Designing a minibinder against a nuclear transport factor 2 family protein

The target is a nuclear transport factor 2 family protein from Microbacteriaceae.

Target sequence: MPSLIEIAQRLDRVESILAIQRLSADYCRGADRRDLDVFLSVWSPAAVWKVSEDLEFTGREQIAAAIGEQWRFLSRAFHWTSNAAIDLSGEIGSGRFDVDGEVQLLDGSWFAIAGEYLDSYVRVDDKWLISSRTALIYSQRPVLEAERISP

Starting binder sequence: DEEEEEERAEELPNLKRLLKLIFRLYFGEPFPNIDDYADRILRVEGVDIDDIEDEAEDMLRGRDPDMTPEEFLDELIERLRERRR

This is the structural model for those sequences.
Amino acid sequence: MPSLIEIAQRLDRVESILAIQRLSADYCRGADRRDLDVFLSVWSPAAVWKVSEDLEFTGREQIAAAIGEQWRFLSRAFHWTSNAAIDLSGEIGSGRFDVDGEVQLLDGSWFAIAGEYLDSYVRVDDKWLISSRTALIYSQRPVLEAERISP
Amino acid sequence: DEEEEEERAEELPNLKRLLKLIFRLYFGEPFPNIDDYADRILRVEGVDIDDIEDEAEDMLRGRDPDMTPEEFLDELIERLRERRR
Repeated sequence: MPSLIEIAQRLDRVESILAIQRLSADYCRGADRRDLDVFLSVWSPAAVWKVSEDLEFTGREQIAAAIGEQWRFLSRAFHWTSNAAIDLSGEIGSGRFDVDGEVQLLDGSWFAIAGEYLDSYVRVDDKWLISSRTALIYSQRPVLEAERISP
Repeated sequence: DEEEEEERAEELPNLKRLLKLIFRLYFGEPFPNIDDYADRILRVEGVDIDDIEDEAEDMLRGRDPDMTPEEFLDELIERLRERRR
């Protein structure tokens, strides 16, 4: 029979994994709904957001500016994360998610995207935060107008 | 003049980040001549980074999907030169 200490440790691991999955959900909802407070809430103070090979942002101030530019140069975005694989070691973690989404460019065209997030996490004062996220886009496919729900 | 040149040099990293973002979203990646184009854009007198952003946004709203990255940047420079006053 597991001890009370073993049970508490197993519960903490489960709760931590759920909290990290919530971080990814809030990231998507904040980005897609243009909710800056929600989007910034997922990041540790010194977090690194790497959006391509040559483009990364460090700290909440740079990340805020970056997502603002992304909102300016996209008309709409919707994306989801799934297939989380999360490894925890004490107060740090690493993980990955699959990414699926659709974006509308300023010219009105739609693209379906598929990719992956590669993450690191830290726990600060019992709160899990993303310490780094690298976005890898593996495909971008046009979406024809007839394939969308439209009025 | 010397103060303006220092301000332009401080804008270079921000402009490069903006161009990389636009290219990631619209043209794929990487665009190997981005440093040269960023320098050429910053040499257009009488425009600031807000003007560059406004013009780029305008161009992307009416973008020809077959436009190449070079055609986009050449047109951007031309529009910024016309905007200068």

Every structure and every effect on binding described here is a computed prediction, not a measurement.

The first variant changes binder Leu18 to Tyr, Lys20 to Val, Arg24 to Leu and Tyr26 to Ile, and is predicted to bind worse than the starting design. All four lie in helix 1. Tyr18 trades target Phe73 for Phe57, Gln62, Ala65 and Ala66, while the other mutations remove hydrogen bonds to the target backbone at Val51, Asp54, Phe73 and Leu106. These losses may outweigh the new packing, and the starting design stays.

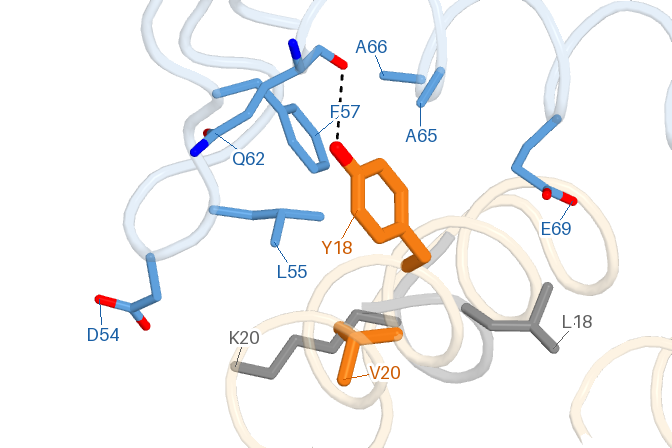
Leu18 to Tyr and Lys20 to Val near target Asp54, Leu55 and Phe57, with old side chains gray, new ones orange and target residues blue. Dashes in these pictures mark polar contacts in a single prediction; the text counts only contacts that most of the models share.

Changing Pro30 to Val and Asp50 to Glu is predicted to improve binding. Loop residue 30 only grazes target Asp54 before and after, but the longer Glu50 in helix 3 gains a salt bridge to target Arg72. Binder Tyr26 also gains packing against target Phe73. Neither mutation can be credited alone, and both enter the best design so far.

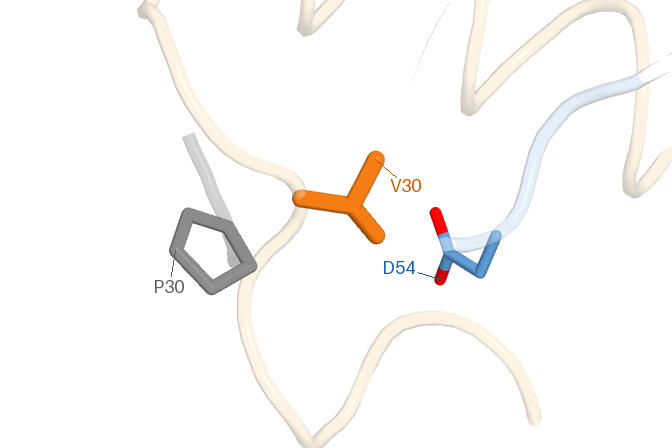
Pro30 to Val beside target Asp54.

With Leu21 to Ile and Leu60 to Val, predicted binding is about the same. Ile21 keeps target Glu69 and exchanges Leu55 for Phe57, while Val60 in helix 3 still rests on target Phe73 and Leu106. Similar aliphatic side chains appear tolerable here, but the pair is not kept.

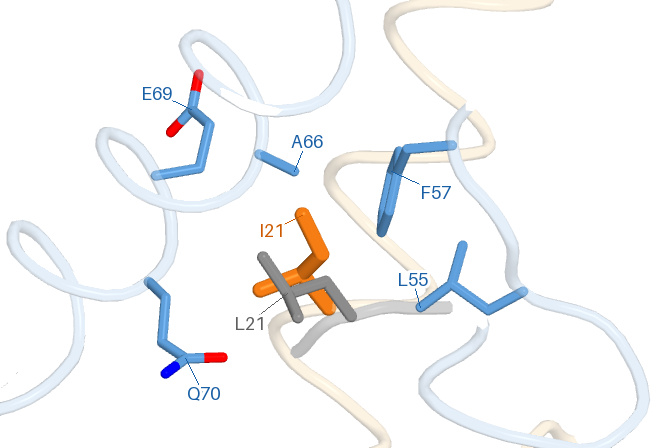
Leu21 to Ile among target Leu55, Phe57 and Glu69.

A variant with Tyr26 to Leu and Glu57 to Gln is predicted to bind worse. Leu26 lacks the tyrosine's hydrogen bonds to the backbone of target Phe73 and Leu106, and most of its packing. In helix 3, Gln57 replaces a salt bridge to target Arg72 with packing and a backbone hydrogen bond. Either loss could be responsible.

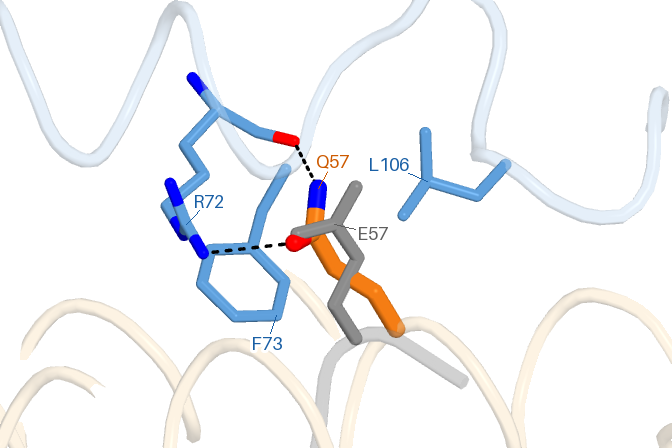
Glu57 to Gln near target Arg72, Phe73 and Leu106.

Mutating Leu21 to Phe and Arg63 to Lys is predicted to impair binding. Phe21 retains target Leu55 and Glu69 and adds Gln70, but loop residue 63 loses its salt bridge to target Asp107. Lysine keeps the charge, so arginine's reach and shape may matter, although the bulkier Phe21 could also disturb the fit.

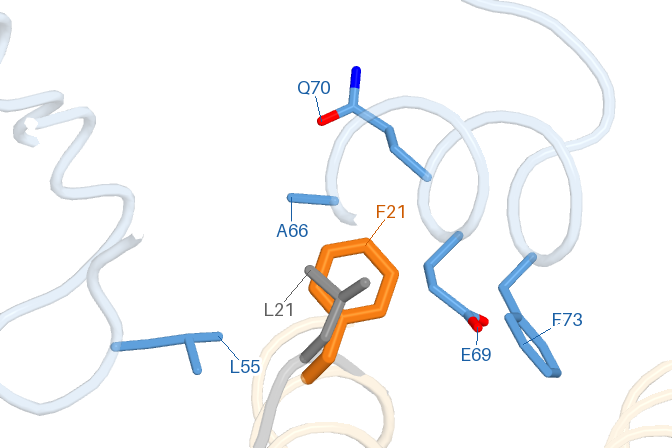
Leu21 to Phe among target Leu55, Glu69 and Gln70.

Arg17 to Gln with Asp54 to Ser leaves predicted binding essentially unchanged. Gln17 in helix 1 still lies against target Leu55 and Phe57, and Ser54 in helix 3 holds target Arg72 by a hydrogen bond in place of a salt bridge. Neither original charge seems essential, and the best design so far stands.

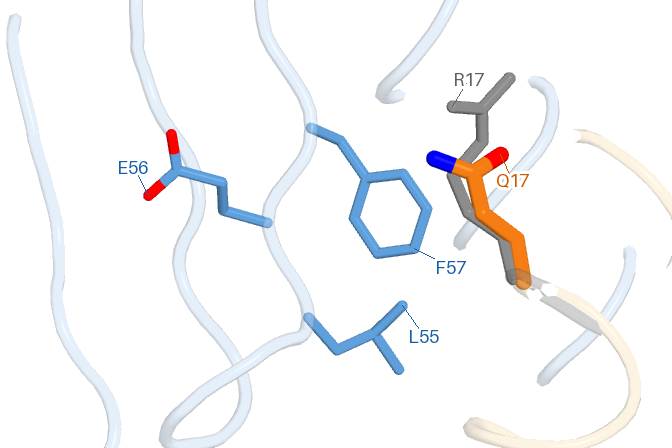
Arg17 to Gln beside target Leu55, Glu56 and Phe57.

The variant carrying Lys20 to Asn and Glu53 to Val is predicted to bind far worse. Asn20 keeps target Leu55 but loses Asp54. Val53 in helix 3 packs against target Arg72 and Phe73, giving up a salt bridge to that arginine. The bridge may be worth more than the repulsion between binder Glu53 and target Glu69 costs, though Asn20 could share the blame.

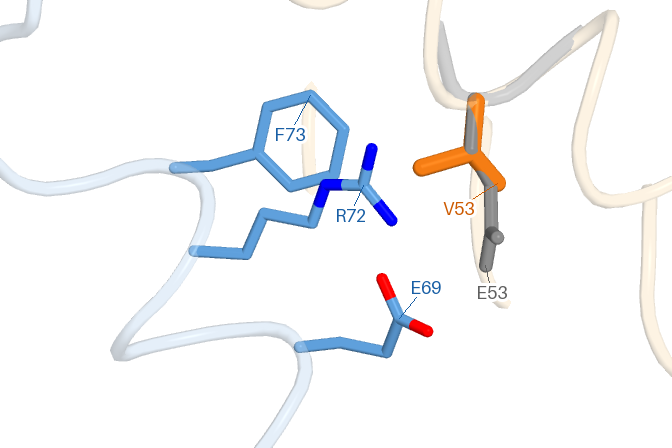
Glu53 to Val near target Glu69, Arg72 and Phe73.

Changing Leu60 to Trp and Arg61 to Leu is predicted to impair binding severely. Both original residues touch target Leu106, and Leu60 also meets target Phe73. Neither replacement makes a steady contact, and the binder docks differently, perhaps because tryptophan is too large for this site.

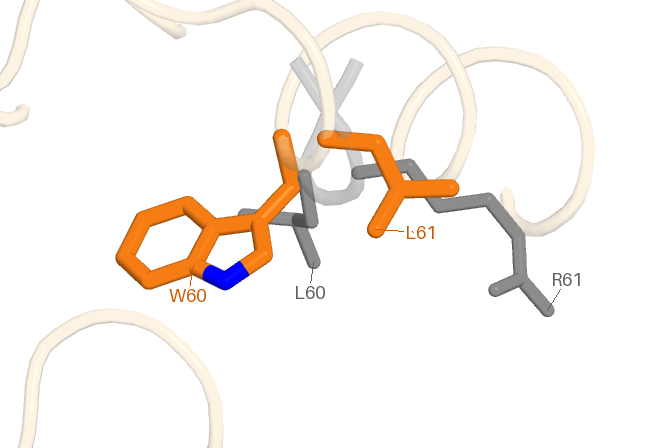
Leu60 to Trp and Arg61 to Leu, with the old binder laid onto the new pose and no target residue close enough to draw.

Together, Leu21 to Tyr, Leu25 to Trp, Glu57 to Tyr and Arg61 to Trp are predicted to impair binding. Tyr21 gains a hydrogen bond to target Gln70, and Trp25 in helix 1 reaches beyond target Leu74 to Val103, Ile137 and Gln140. However, Tyr57 loses the salt bridge to target Arg72, Trp61 only brushes target Leu106, and binder Arg24 loses its hydrogen bond to target Val51. The larger rings apparently do not repay these losses.

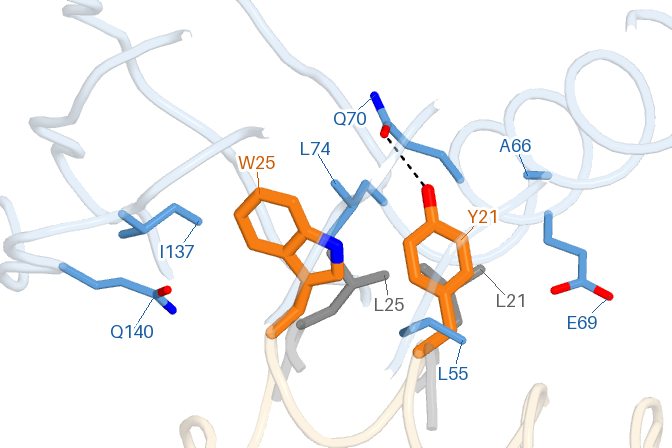
Leu25 to Trp and Leu21 to Tyr near target Gln70, Leu74, Ile137 and Gln140.

With Asp54 to Leu and Leu60 to Glu, the design is predicted to bind far worse. It cannot be placed reliably on the target, so its new contacts are unknown. Leu54 cannot form the earlier salt bridge to target Arg72, but neither could the tolerated serine. The likelier problem is a charge where Leu60 met the hydrophobic target residues Phe73 and Leu106.

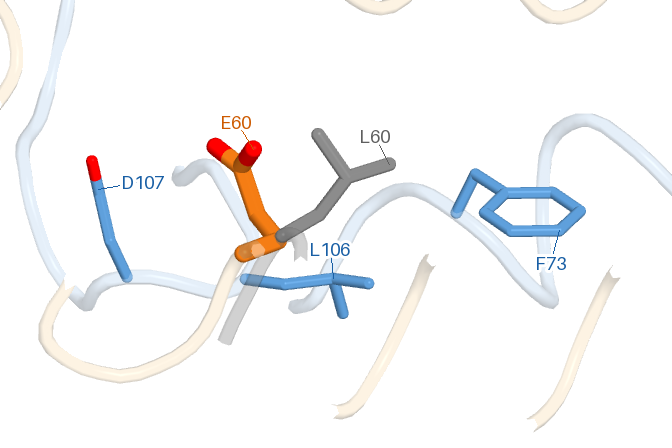
Leu60 to Glu near target Phe73, Leu106 and Asp107, with the variant laid onto the earlier design's pose.

Mutating Arg24 to Lys and Glu50 to Val makes little difference to predicted binding. Lys24 lies against target Val51 and Ser52 without arginine's backbone hydrogen bond, and Val50 loses the salt bridge to target Arg72. Both interactions thus look dispensable, which casts doubt on that bridge as the source of the earlier gain. Neither mutation is kept.

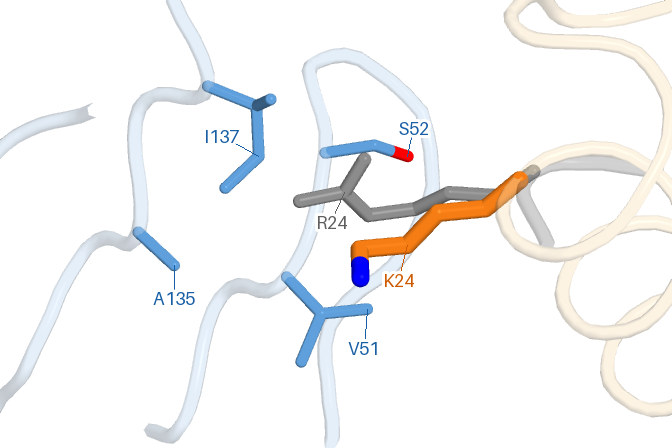
Arg24 to Lys beside target Val51 and Ser52.

A variant combining Leu18 to Val, Leu21 to Ser, Arg24 to Leu and Arg63 to Glu is predicted to bind far worse. Val18 moves from target Phe73 to Glu69, the small Ser21 gives up packing against target Leu55 and Glu69, and Leu24 touches target Val51 without a hydrogen bond. Glu63 reverses the charge that paired with target Asp107. Thinner hydrophobic packing and the broken salt bridge are both plausible causes.

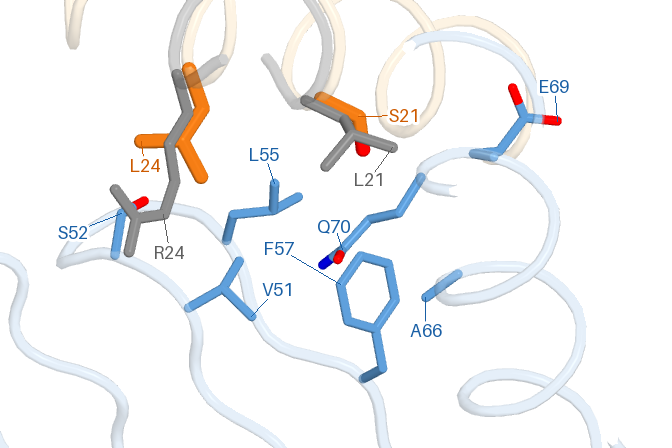
Arg24 to Leu and Leu21 to Ser near target Val51, Ser52, Leu55 and Glu69.

The variant with Arg17 to Asn and Asp48 to Thr is predicted to bind better. Asn17 meets target Leu55 and Phe57 as arginine did, and loop residue 48 has no lasting contact in either form, so the contacts do not explain the gain. This becomes the best design so far.

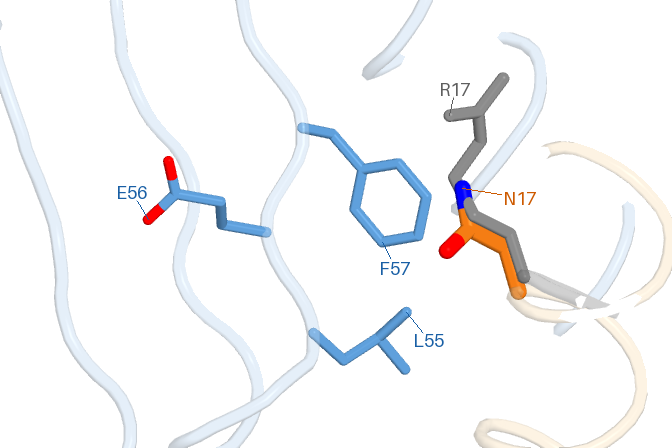
Arg17 to Asn beside target Leu55, Glu56 and Phe57.

Changing Leu21 to Met, Arg24 to Tyr, Tyr26 to Asn and Glu57 to Lys is predicted to impair binding. Met21 packs more widely and Tyr24 keeps the hydrogen bond to target Val51, but Asn26 loses those to target Phe73 and Leu106, suggesting that a polar group needs tyrosine's reach here. Lys57 puts a positive charge beside target Arg72, and the salt bridges from binder positions 54, 57 and 63 disappear.

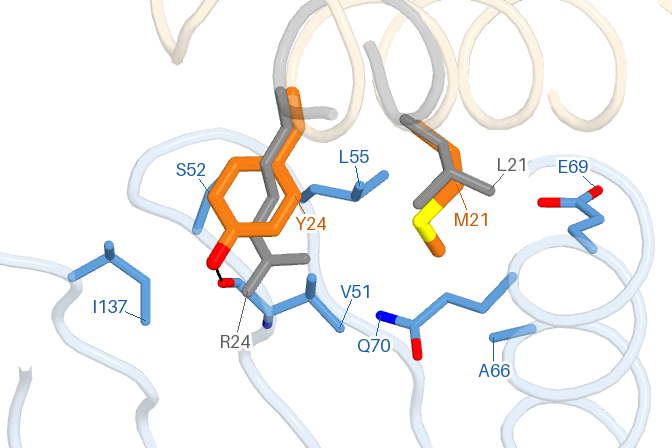
Arg24 to Tyr and Leu21 to Met near target Val51, Ser52, Leu55 and Gln70.

Together, Pro13 to Gln, Arg24 to Ile, Phe27 to Tyr and Glu82 to Arg are predicted to improve binding. Only position 24 touches the target steadily, trading its hydrogen bond and packing at target Val51 for packing against Ser52 and Leu55. Binder Leu25 also gains target Gln70. Isoleucine may suit this strand surface, and removing a proline may steady helix 1, but the effects cannot be separated. All four mutations are carried forward.

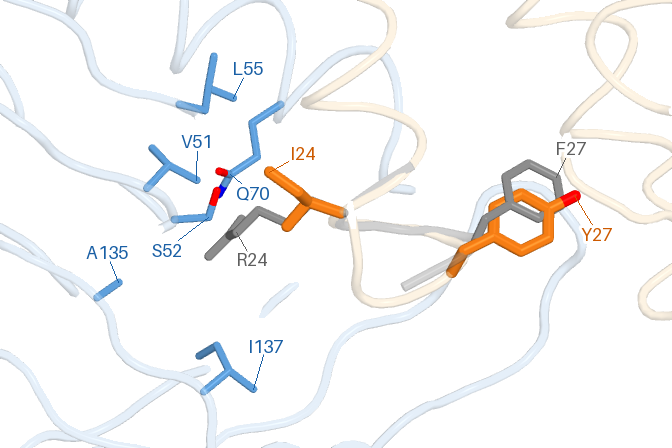
Arg24 to Ile and Phe27 to Tyr with target Val51, Ser52 and Leu55.

With Asn17 to Ala, Tyr26 to Ile, Glu53 to His and Asp54 to Thr, the design is predicted to bind far worse. Ala17 loses most contact with target Leu55 and Phe57, and Ile26 loses tyrosine's hydrogen bonds to the target backbone. His53 forms hydrogen bonds to target Glu69 and Arg72, but neither it nor Thr54 retains a salt bridge to the arginine. Weakening the contacts of both helices at once may explain the large effect.

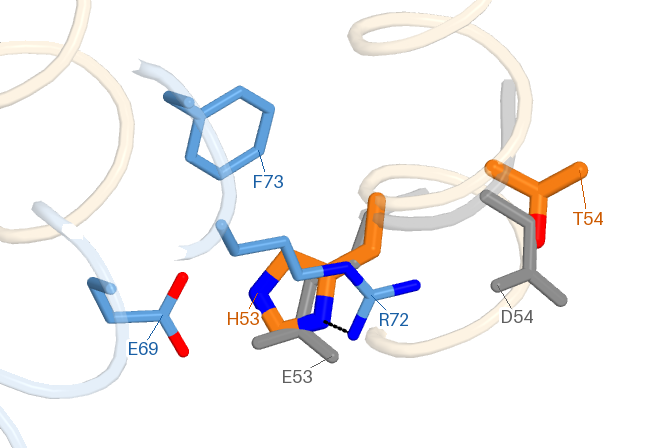
Glu53 to His and Asp54 to Thr near target Glu69, Arg72 and Phe73.

Mutating Leu21 to Asn and Leu25 to Thr is predicted to impair binding greatly. Asn21 only skims target Leu55 and Glu69, against which leucine packed, and Thr25 keeps target Leu74 but loses Gln70. Polar groups are costly to bury without partners, which probably makes them poor substitutes on this face of helix 1.

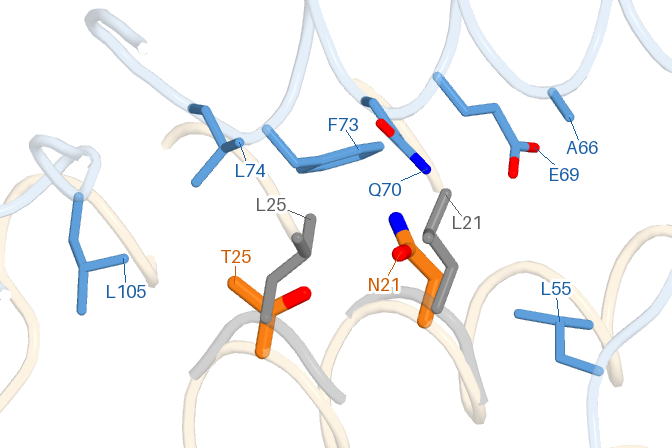
Leu25 to Thr and Leu21 to Asn among target Leu55, Glu69, Gln70 and Leu74.

The best design overall carries Pro13 to Gln, Arg17 to Asn, Arg24 to Ile, Phe27 to Tyr, Pro30 to Val, Asp48 to Thr, Asp50 to Glu and Glu82 to Arg. It is predicted to bind far better than the starting design, with a confidently modelled interface.

Final binder sequence: DEEEEEERAEELQNLKNLLKLIFILYYGEVFPNIDDYADRILRVEGVTIEDIEDEAEDMLRGRDPDMTPEEFLDELIERLRRRRR

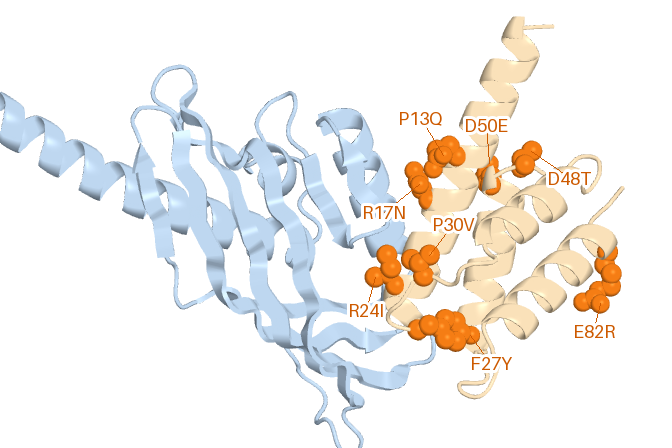
The final complex, with the target pale blue, the binder pale orange and side chains that differ from the start as orange spheres.

The predictions favor a binder that covers target Leu55, Phe73, Leu74 and Leu106 with medium-sized aliphatic side chains, here Leu18, Leu21, Ile22, Ile24 and Leu25 in helix 1 and Leu60 in helix 3. They also favor Tyr26, which combines packing with hydrogen bonds to the target backbone. Every variant replacing it fares worse, though always alongside other mutations.

Around this core, the predictions favor acidic residues facing target Arg72, especially binder Glu53 and Glu57, with Arg63 facing target Asp107 and Lys20 beside target Asp54. Binder positions 17, 24, 50 and 54 allow more variety. As far as combined mutations can show, the changes to avoid are small polar residues at 21 and 25, bulk or charge at 60, added aromatic rings across the core, and a like charge facing target Arg72 or Asp107.